Side-chain replacements in a minibinder directed at ribosome-binding factor A

The surface covered by the binder comprised an early helix of the target, a neighbouring stretch of strand and loop, and the C-terminal helix with its acidic tail. The target was ribosome-binding factor A from an Actinomycetota bacterium, and the binder was a helical protein of 94 residues. All structures and binding effects described here were predicted by computation, and none was measured.

Target sequence: MSKRTEKVAQAIQHALGDILIKDIKDPKLNLVSISKVEVTPDLKIADVYFTSLRTPADTVKQRLVKAEGALKSRLVKKVRLKYTPNLRFFEDKSTEYTLEISKILQDLDKEESDEK

Starting binder sequence: SLMEEYLQALINRAFSIKNPKARNFMIIFVILLQAAAESDKVDRLASKMTDSIFAKLFKLAGMSPDEAKEFKKELKKIIKDAKKIKKEEKEEEQ

Computed backbone of the complex, before any changes:
Amino acid sequence: MSKRTEKVAQAIQHALGDILIKDIKDPKLNLVSISKVEVTPDLKIADVYFTSLRTPADTVKQRLVKAEGALKSRLVKKVRLKYTPNLRFFEDKSTEYTLEISKILQDLDKEESDEK
Amino acid sequence: SLMEEYLQALINRAFSIKNPKARNFMIIFVILLQAAAESDKVDRLASKMTDSIFAKLFKLAGMSPDEAKEFKKELKKIIKDAKKIKKEEKEEEQ
Repeated sequence: MSKRTEKVAQAIQHALGDILIKDIKDPKLNLVSISKVEVTPDLKIADVYFTSLRTPADTVKQRLVKAEGALKSRLVKKVRLKYTPNLRFFEDKSTEYTLEISKILQDLDKEESDEK
Repeated sequence: SLMEEYLQALINRAFSIKNPKARNFMIIFVILLQAAAESDKVDRLASKMTDSIFAKLFKLAGMSPDEAKEFKKELKKIIKDAKKIKKEEKEEEQ
């Protein structure tokens, strides 16, 4: 990727992460992180890699695809792109520490009835 | 809410981190903290985040021992501050 497309990709990653935390109220998209974005050289497609700590990745992907229009609408306001890229969503399986963090979260969920 | 404002400030500061590994780790940690705060389990999260757990996580994230030492101090302070904010929120709801 060029330096320009790299900067655009980082801006999109930051904006989508912020949008998911602040603006999207779907509880199935709660606890989803955007770990990487790659853009095509023409800036018309953004490949968005996500990590989910609780909701199964297939469900997260379906919800993100359904929300693409809302995400794009908010994205254009935050990044000021000449044109809004189409978003494609993929699970990021490359971060092993996120698996350990998911285990911590699962243990918190399971222990709410047993622990002090 | 105060907790939501605090977590948002942490996310904004995390995006200023130049190291992509540390940045992504901080964001994921804040998301975990958000989940614990929403379920009133910040104290339980704090008890699970032992030094050995942090060491495991930082090794998996590819952090050097020096990076991990300073980062652990910051994360422990974040947990402590989150516990305080959550307690203050409960008192104001009375």

Each variant was made from the best design so far, termed the reference, and compared with it.

Ala35Ile enlarged a residue in binder helix 2 that rested against target Leu31. Built from the starting design, this variant was predicted to be the weaker binder. It could not be placed reliably on the target, possibly because a bulkier, β-branched side chain did not fit this helical site.

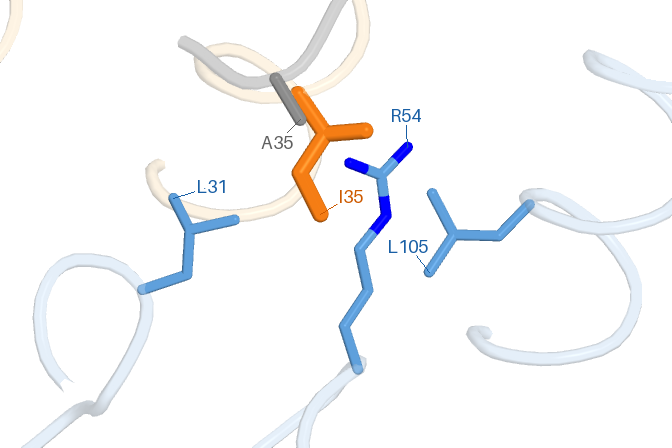
Ala35Ile beside target Leu31, Arg54 and Leu105, with the old side chain in gray, the new one in orange and target residues in blue. Here and below, any dashes link polar atoms that lie close in one sampled model; the description keeps to bonds found in a majority of the models.

Phe15Tyr added a hydroxyl to a ring in binder helix 1 that lay against target His14. When it was modelled, the complex was greatly stabilized, and the variant became the reference. The tyrosine contacted target Gln13, His14, Gly17 and Ile34 and hydrogen-bonded to the Ile34 backbone. The hydroxyl probably anchored the ring between the target's helix and strand.

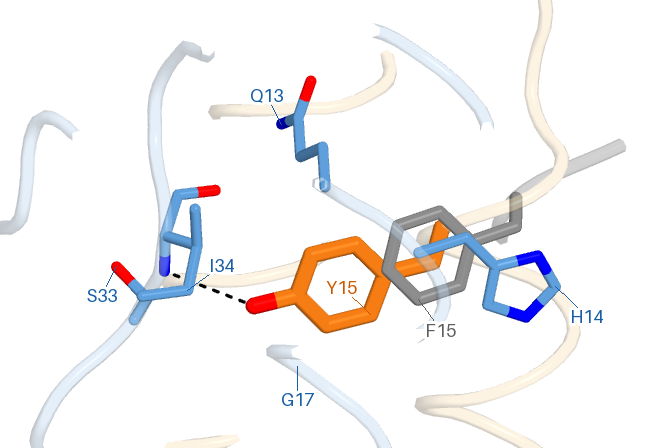
Phe15Tyr among target Gln13, His14, Gly17, Ser33 and Ile34.

Phe25Ala removed a ring from binder helix 2, where the residue met target Tyr97 through packing and a backbone hydrogen bond. For predicted binding, the replacement was strongly detrimental. No dependable bound arrangement emerged, suggesting that the aromatic contact helped to seat the binder.

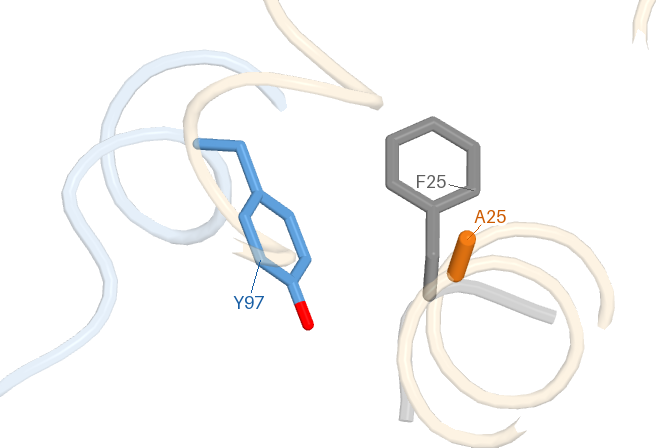
Phe25Ala laid onto the earlier design's pose, beside target Tyr97.

Ala61Gly deleted a methyl group in binder helix 4 that also touched target Tyr97. With this replacement, the binder was predicted to rank far below the reference. Its position on the target became uncertain, perhaps because glycine both removed the contact and loosened the helix.

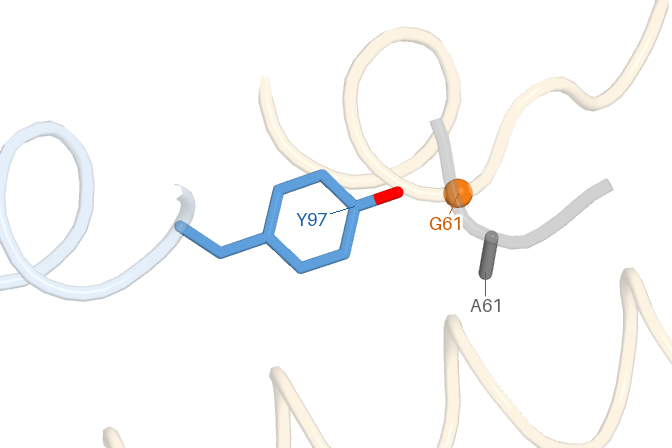
Ala61Gly beside target Tyr97.

Lys48Pro altered a residue in binder helix 3 that lay against target Leu108 and formed a salt bridge with Glu111. As a result, much predicted affinity was lost. Proline made no lasting target contact, and the distant hydrogen bond from binder Phe25 to target Tyr97 disappeared. Distortion of the helix probably compounded the loss of the charge pair.

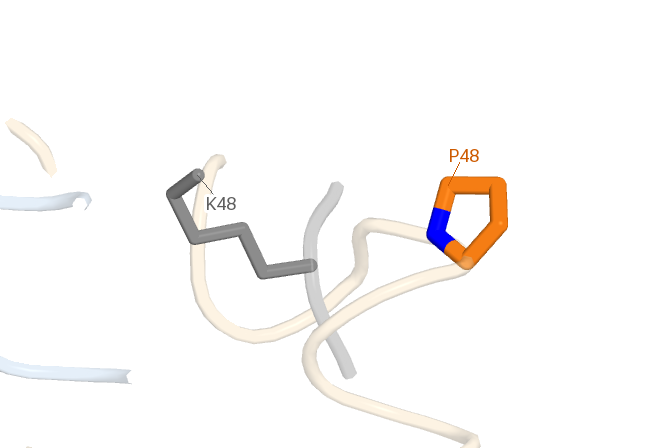
Lys48Pro, with the earlier binder laid onto the new pose.

Tyr15Asn put a short amide in place of the binder ring that spanned target Gln13, His14, Gly17 and Ile34. This variant was predicted to be by far the weaker binder. Asparagine only grazed target His14, Gly17 and Ser33, and the bond to the Ile34 backbone was absent. Polarity apparently could not substitute for the reach and packing surface of tyrosine.

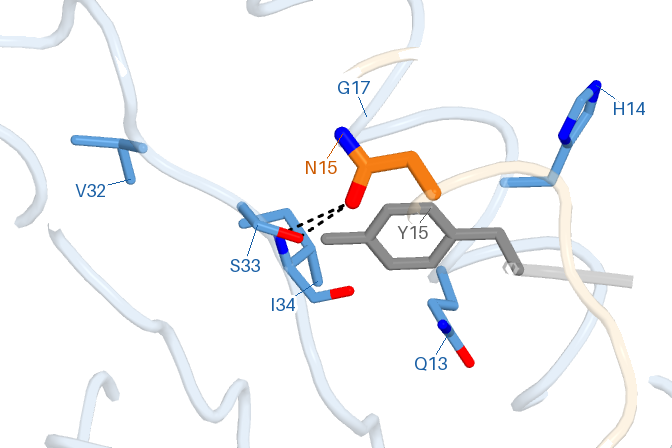
Tyr15Asn among target Gln13, His14, Gly17, Ser33 and Ile34.

Ala61Asp introduced a carboxylate where the binder's methyl group met target Tyr97. The stability of the modelled complex was essentially unaffected, and the reference kept alanine. Aspartate still leaned on Tyr97. Set beside the glycine result, this suggested that the position needed a side chain, though not necessarily a nonpolar one.

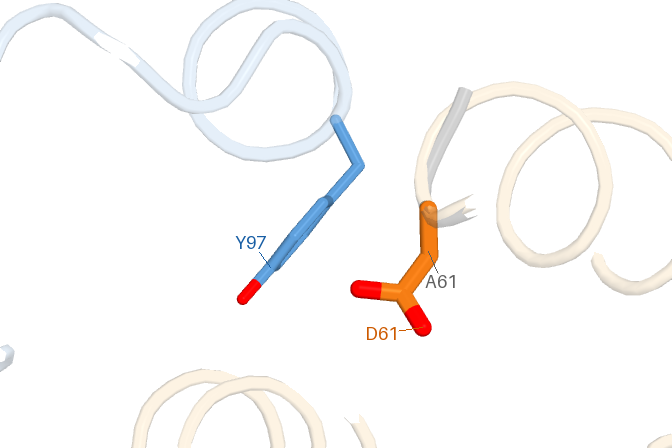
Ala61Asp beside target Tyr97.

Leu32Ile moved the branch point of a side chain in binder helix 2 that nestled among target Ile101, Ile104 and Leu105. The replacement was predicted to be highly detrimental to binding. Isoleucine no longer reached Ile104, and binder Tyr15 lost its hydrogen bond to target Ile34. The altered shape seemed to shift the binder, even though size and hydrophobicity were conserved.

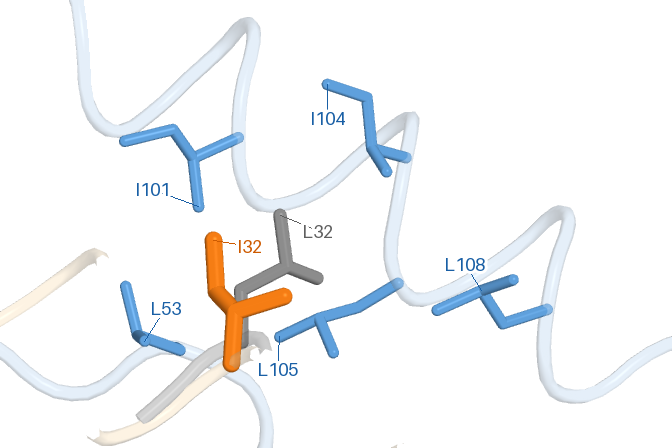
Leu32Ile among target Leu53, Ile101, Ile104, Leu105 and Leu108.

Ile27Met changed a residue in binder helix 2 that only brushed target Gln13, Ser33 and Ile34. With it, the binder was expected to rank below the reference. Methionine retained a faint contact with Ser33, while binder Tyr15 lost contact with target Gly17 and bonded to the backbone of Gln13 instead of Ile34. The isoleucine may therefore have acted indirectly, by positioning the tyrosine.

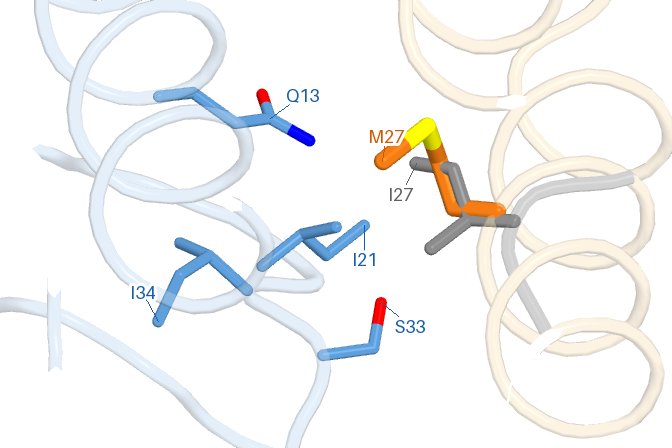
Ile27Met near target Gln13, Ile21, Ser33 and Ile34.

Phe25Arg exchanged the binder ring that lay on target Tyr97 for a long, charged side chain. Predicted affinity fell sharply as a result. As with alanine, no trustworthy placement was found, which implied that side-chain length could not stand in for a nonpolar ring.

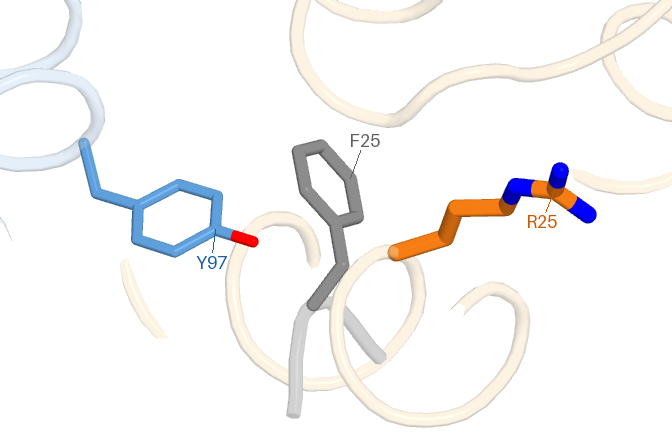
Phe25Arg beside target Tyr97.

Leu32Trp placed an indole where the binder's leucine met target Ile101, Ile104 and Leu105. Compared with the reference, this variant was computed to be much the weaker binder. It adopted no well-defined position on the target. The ring was probably too large for a site that had already proved sensitive to shape.

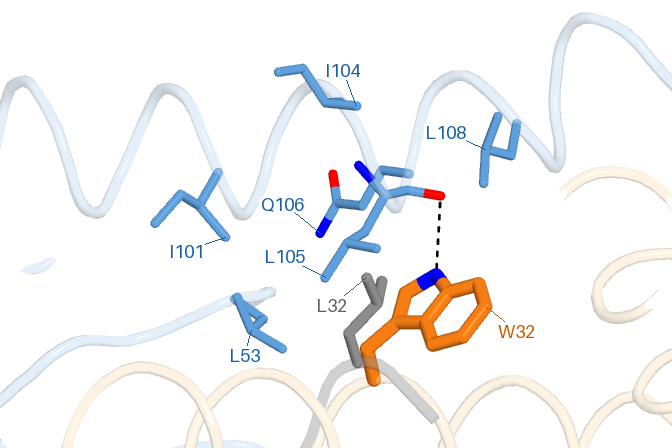
Leu32Trp among target Leu53, Ile101, Ile104, Leu105 and Leu108.

Asn12Ser shortened a residue in binder helix 1 that made only marginal contact with target His14, Asp18 and Lys22. In the model the complex was stabilized, and the replacement joined Phe15Tyr in the reference. Serine hydrogen-bonded to Asp18, and its backbone to His14. Removing the amide may have allowed this helix to settle more closely against the target.

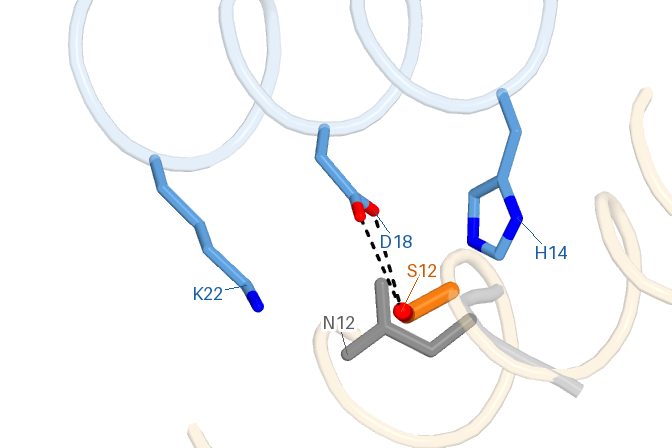
Asn12Ser near target His14, Asp18 and Lys22.

Ile31Met lengthened a side chain in binder helix 2 that sat against target Leu31, Ser33 and Leu53. For predicted binding it was beneficial, and it was carried into the reference. Methionine preserved those contacts and added target Val32. Its flexible, unbranched chain presumably followed the surface of the strand more closely.

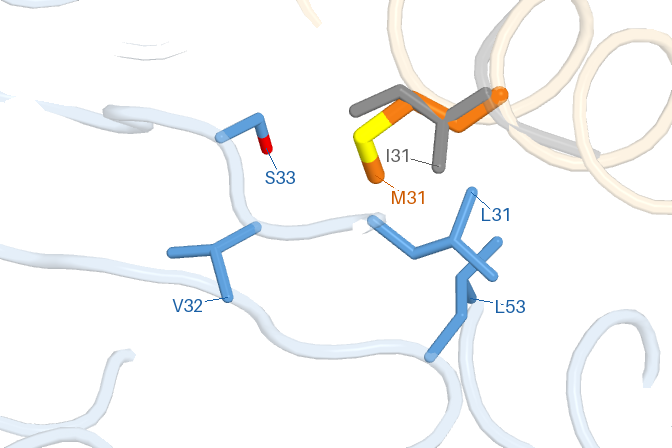
Binder Ile31Met among target Leu31, Val32, Ser33 and Leu53.

Ser12Ile put a nonpolar residue in place of the binder serine bonded to target His14 and Asp18. The variant was predicted to rank alongside the reference, so serine stayed. Isoleucine kept the backbone bond to His14 and packed against target Asp18, Ile21 and Lys22. This packing may have offset the lost side-chain bond, or the shared backbone bond may have mattered most.

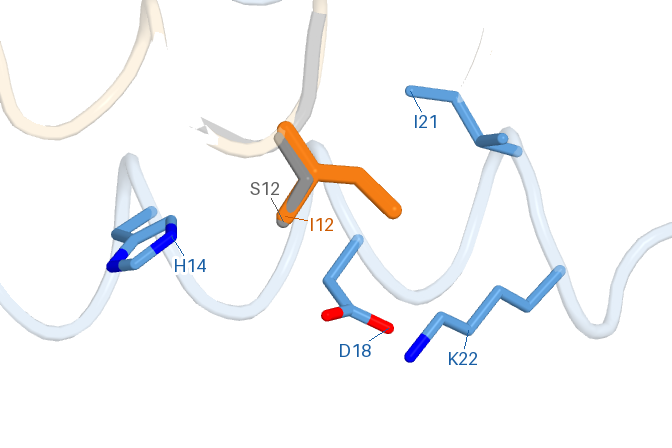
Ser12Ile near target His14, Asp18, Ile21 and Lys22.

Asp40Gly removed a carboxylate from a binder loop, where the residue shared a backbone hydrogen bond with target Asp114 despite their like charges. Predicted affinity was neither gained nor lost, and the replacement was not retained. The backbone bond survived, while binder Arg44 lost its salt bridge to target Glu111. Any relief of repulsion was perhaps balanced by that loss or by greater loop flexibility.

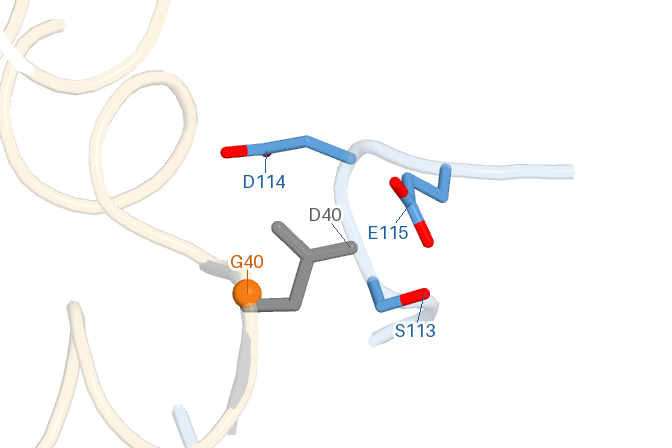
Asp40Gly beside target Ser113, Asp114 and Glu115.

Val42Tyr enlarged a residue in the same binder loop, whose backbone bonded to target Asp114. The variant was predicted to be neither a stronger nor a weaker binder, and the reference stood. Tyrosine made the same bond and added no target contact of its own, consistent with an interaction that depended on the main chain.

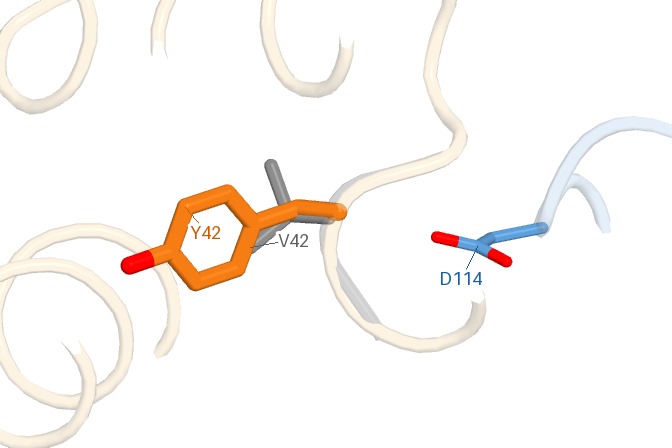
Val42Tyr beside target Asp114.

Met49Glu introduced a charge in the loop after binder helix 3, where methionine lightly touched target Ile104. When it was modelled, the complex was severely destabilized. Glutamate found no stable partner on the target, and hydrogen bonds from binder Ser16 to target His14 and from binder Phe25 to target Tyr97 were lost. The slight original contact did not explain so large an effect; methionine may have supported the binder's own fold.

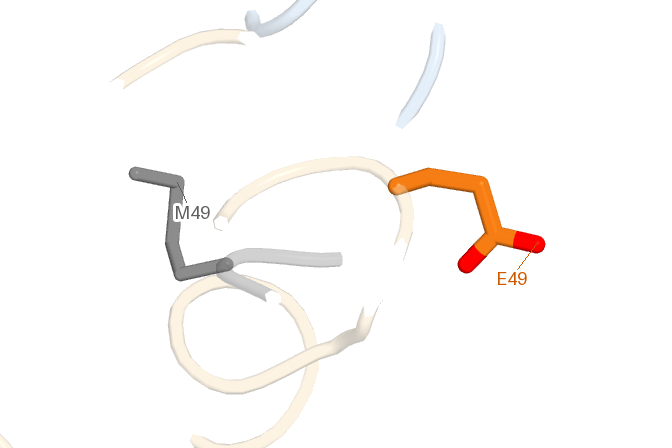
Met49Glu, with the earlier binder laid onto the new pose.

Lys56Asp reversed the charge of a residue in binder helix 4 that lay against target Glu100 and formed a salt bridge with it. For predicted binding the replacement was neutral, and it was not adopted. Aspartate had no persistent target contact. The bridge apparently contributed little, as is common for charge pairs exposed to water.

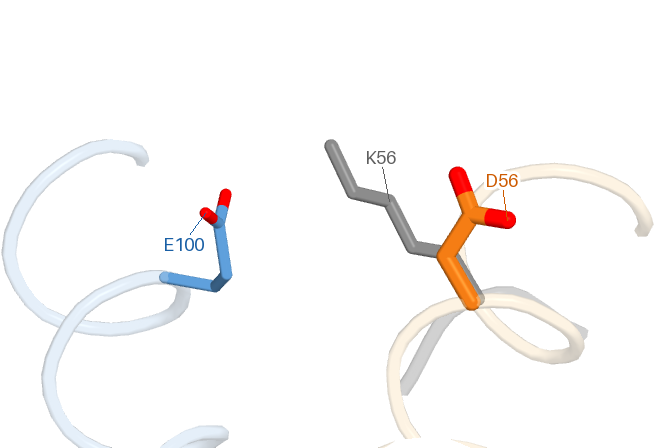
Lys56Asp near target Glu100.

The best design overall was Asn12Ser/Phe15Tyr/Ile31Met, which was predicted to bind far better than the starting design and had a confidently modelled interface.

Final binder sequence: SLMEEYLQALISRAYSIKNPKARNFMIIFVMLLQAAAESDKVDRLASKMTDSIFAKLFKLAGMSPDEAKEFKKELKKIIKDAKKIKKEEKEEEQ

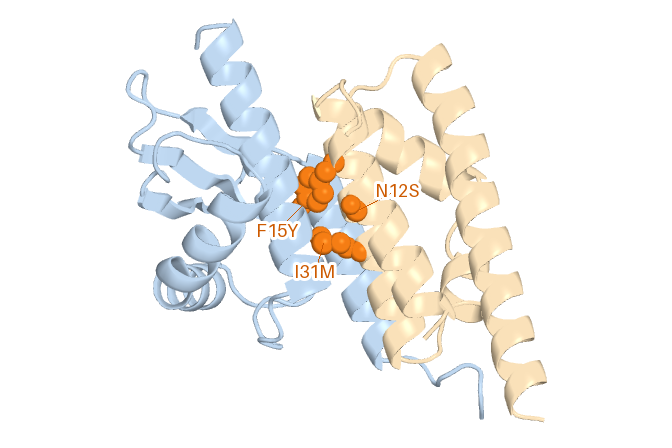
The final complex, with the target in pale blue, the binder in pale orange and the side chains of Asn12Ser/Phe15Tyr/Ile31Met as orange spheres.

Taken together, the predictions favoured a binder that held both the target's helix-and-strand surface and its C-terminal helix. On the former, they favoured tyrosine at binder position 15, long enough to bond to the backbone of target Ile34, with isoleucine retained at binder position 27. A flexible methionine suited binder position 31, and either serine or isoleucine served at position 12. On the C-terminal helix, they favoured leucine at binder position 32 against target Ile101, Ile104 and Leu105, while target Tyr97 was best met by phenylalanine at binder position 25 and a small side chain, alanine or aspartate, at 61.

The predictions argued against β-branching at binder positions 32 and 35, a bulky ring at 32, loss of the rings at 15 and 25, proline at 48, glycine at 61 and glutamate in place of Met49. They were indifferent to the replacements tried at binder positions 40, 42 and 56, all of which faced acidic target residues. On this surface, they placed close shape matching, intact helices and a well-positioned hydrogen bond to the target backbone ahead of adjustments to peripheral charge.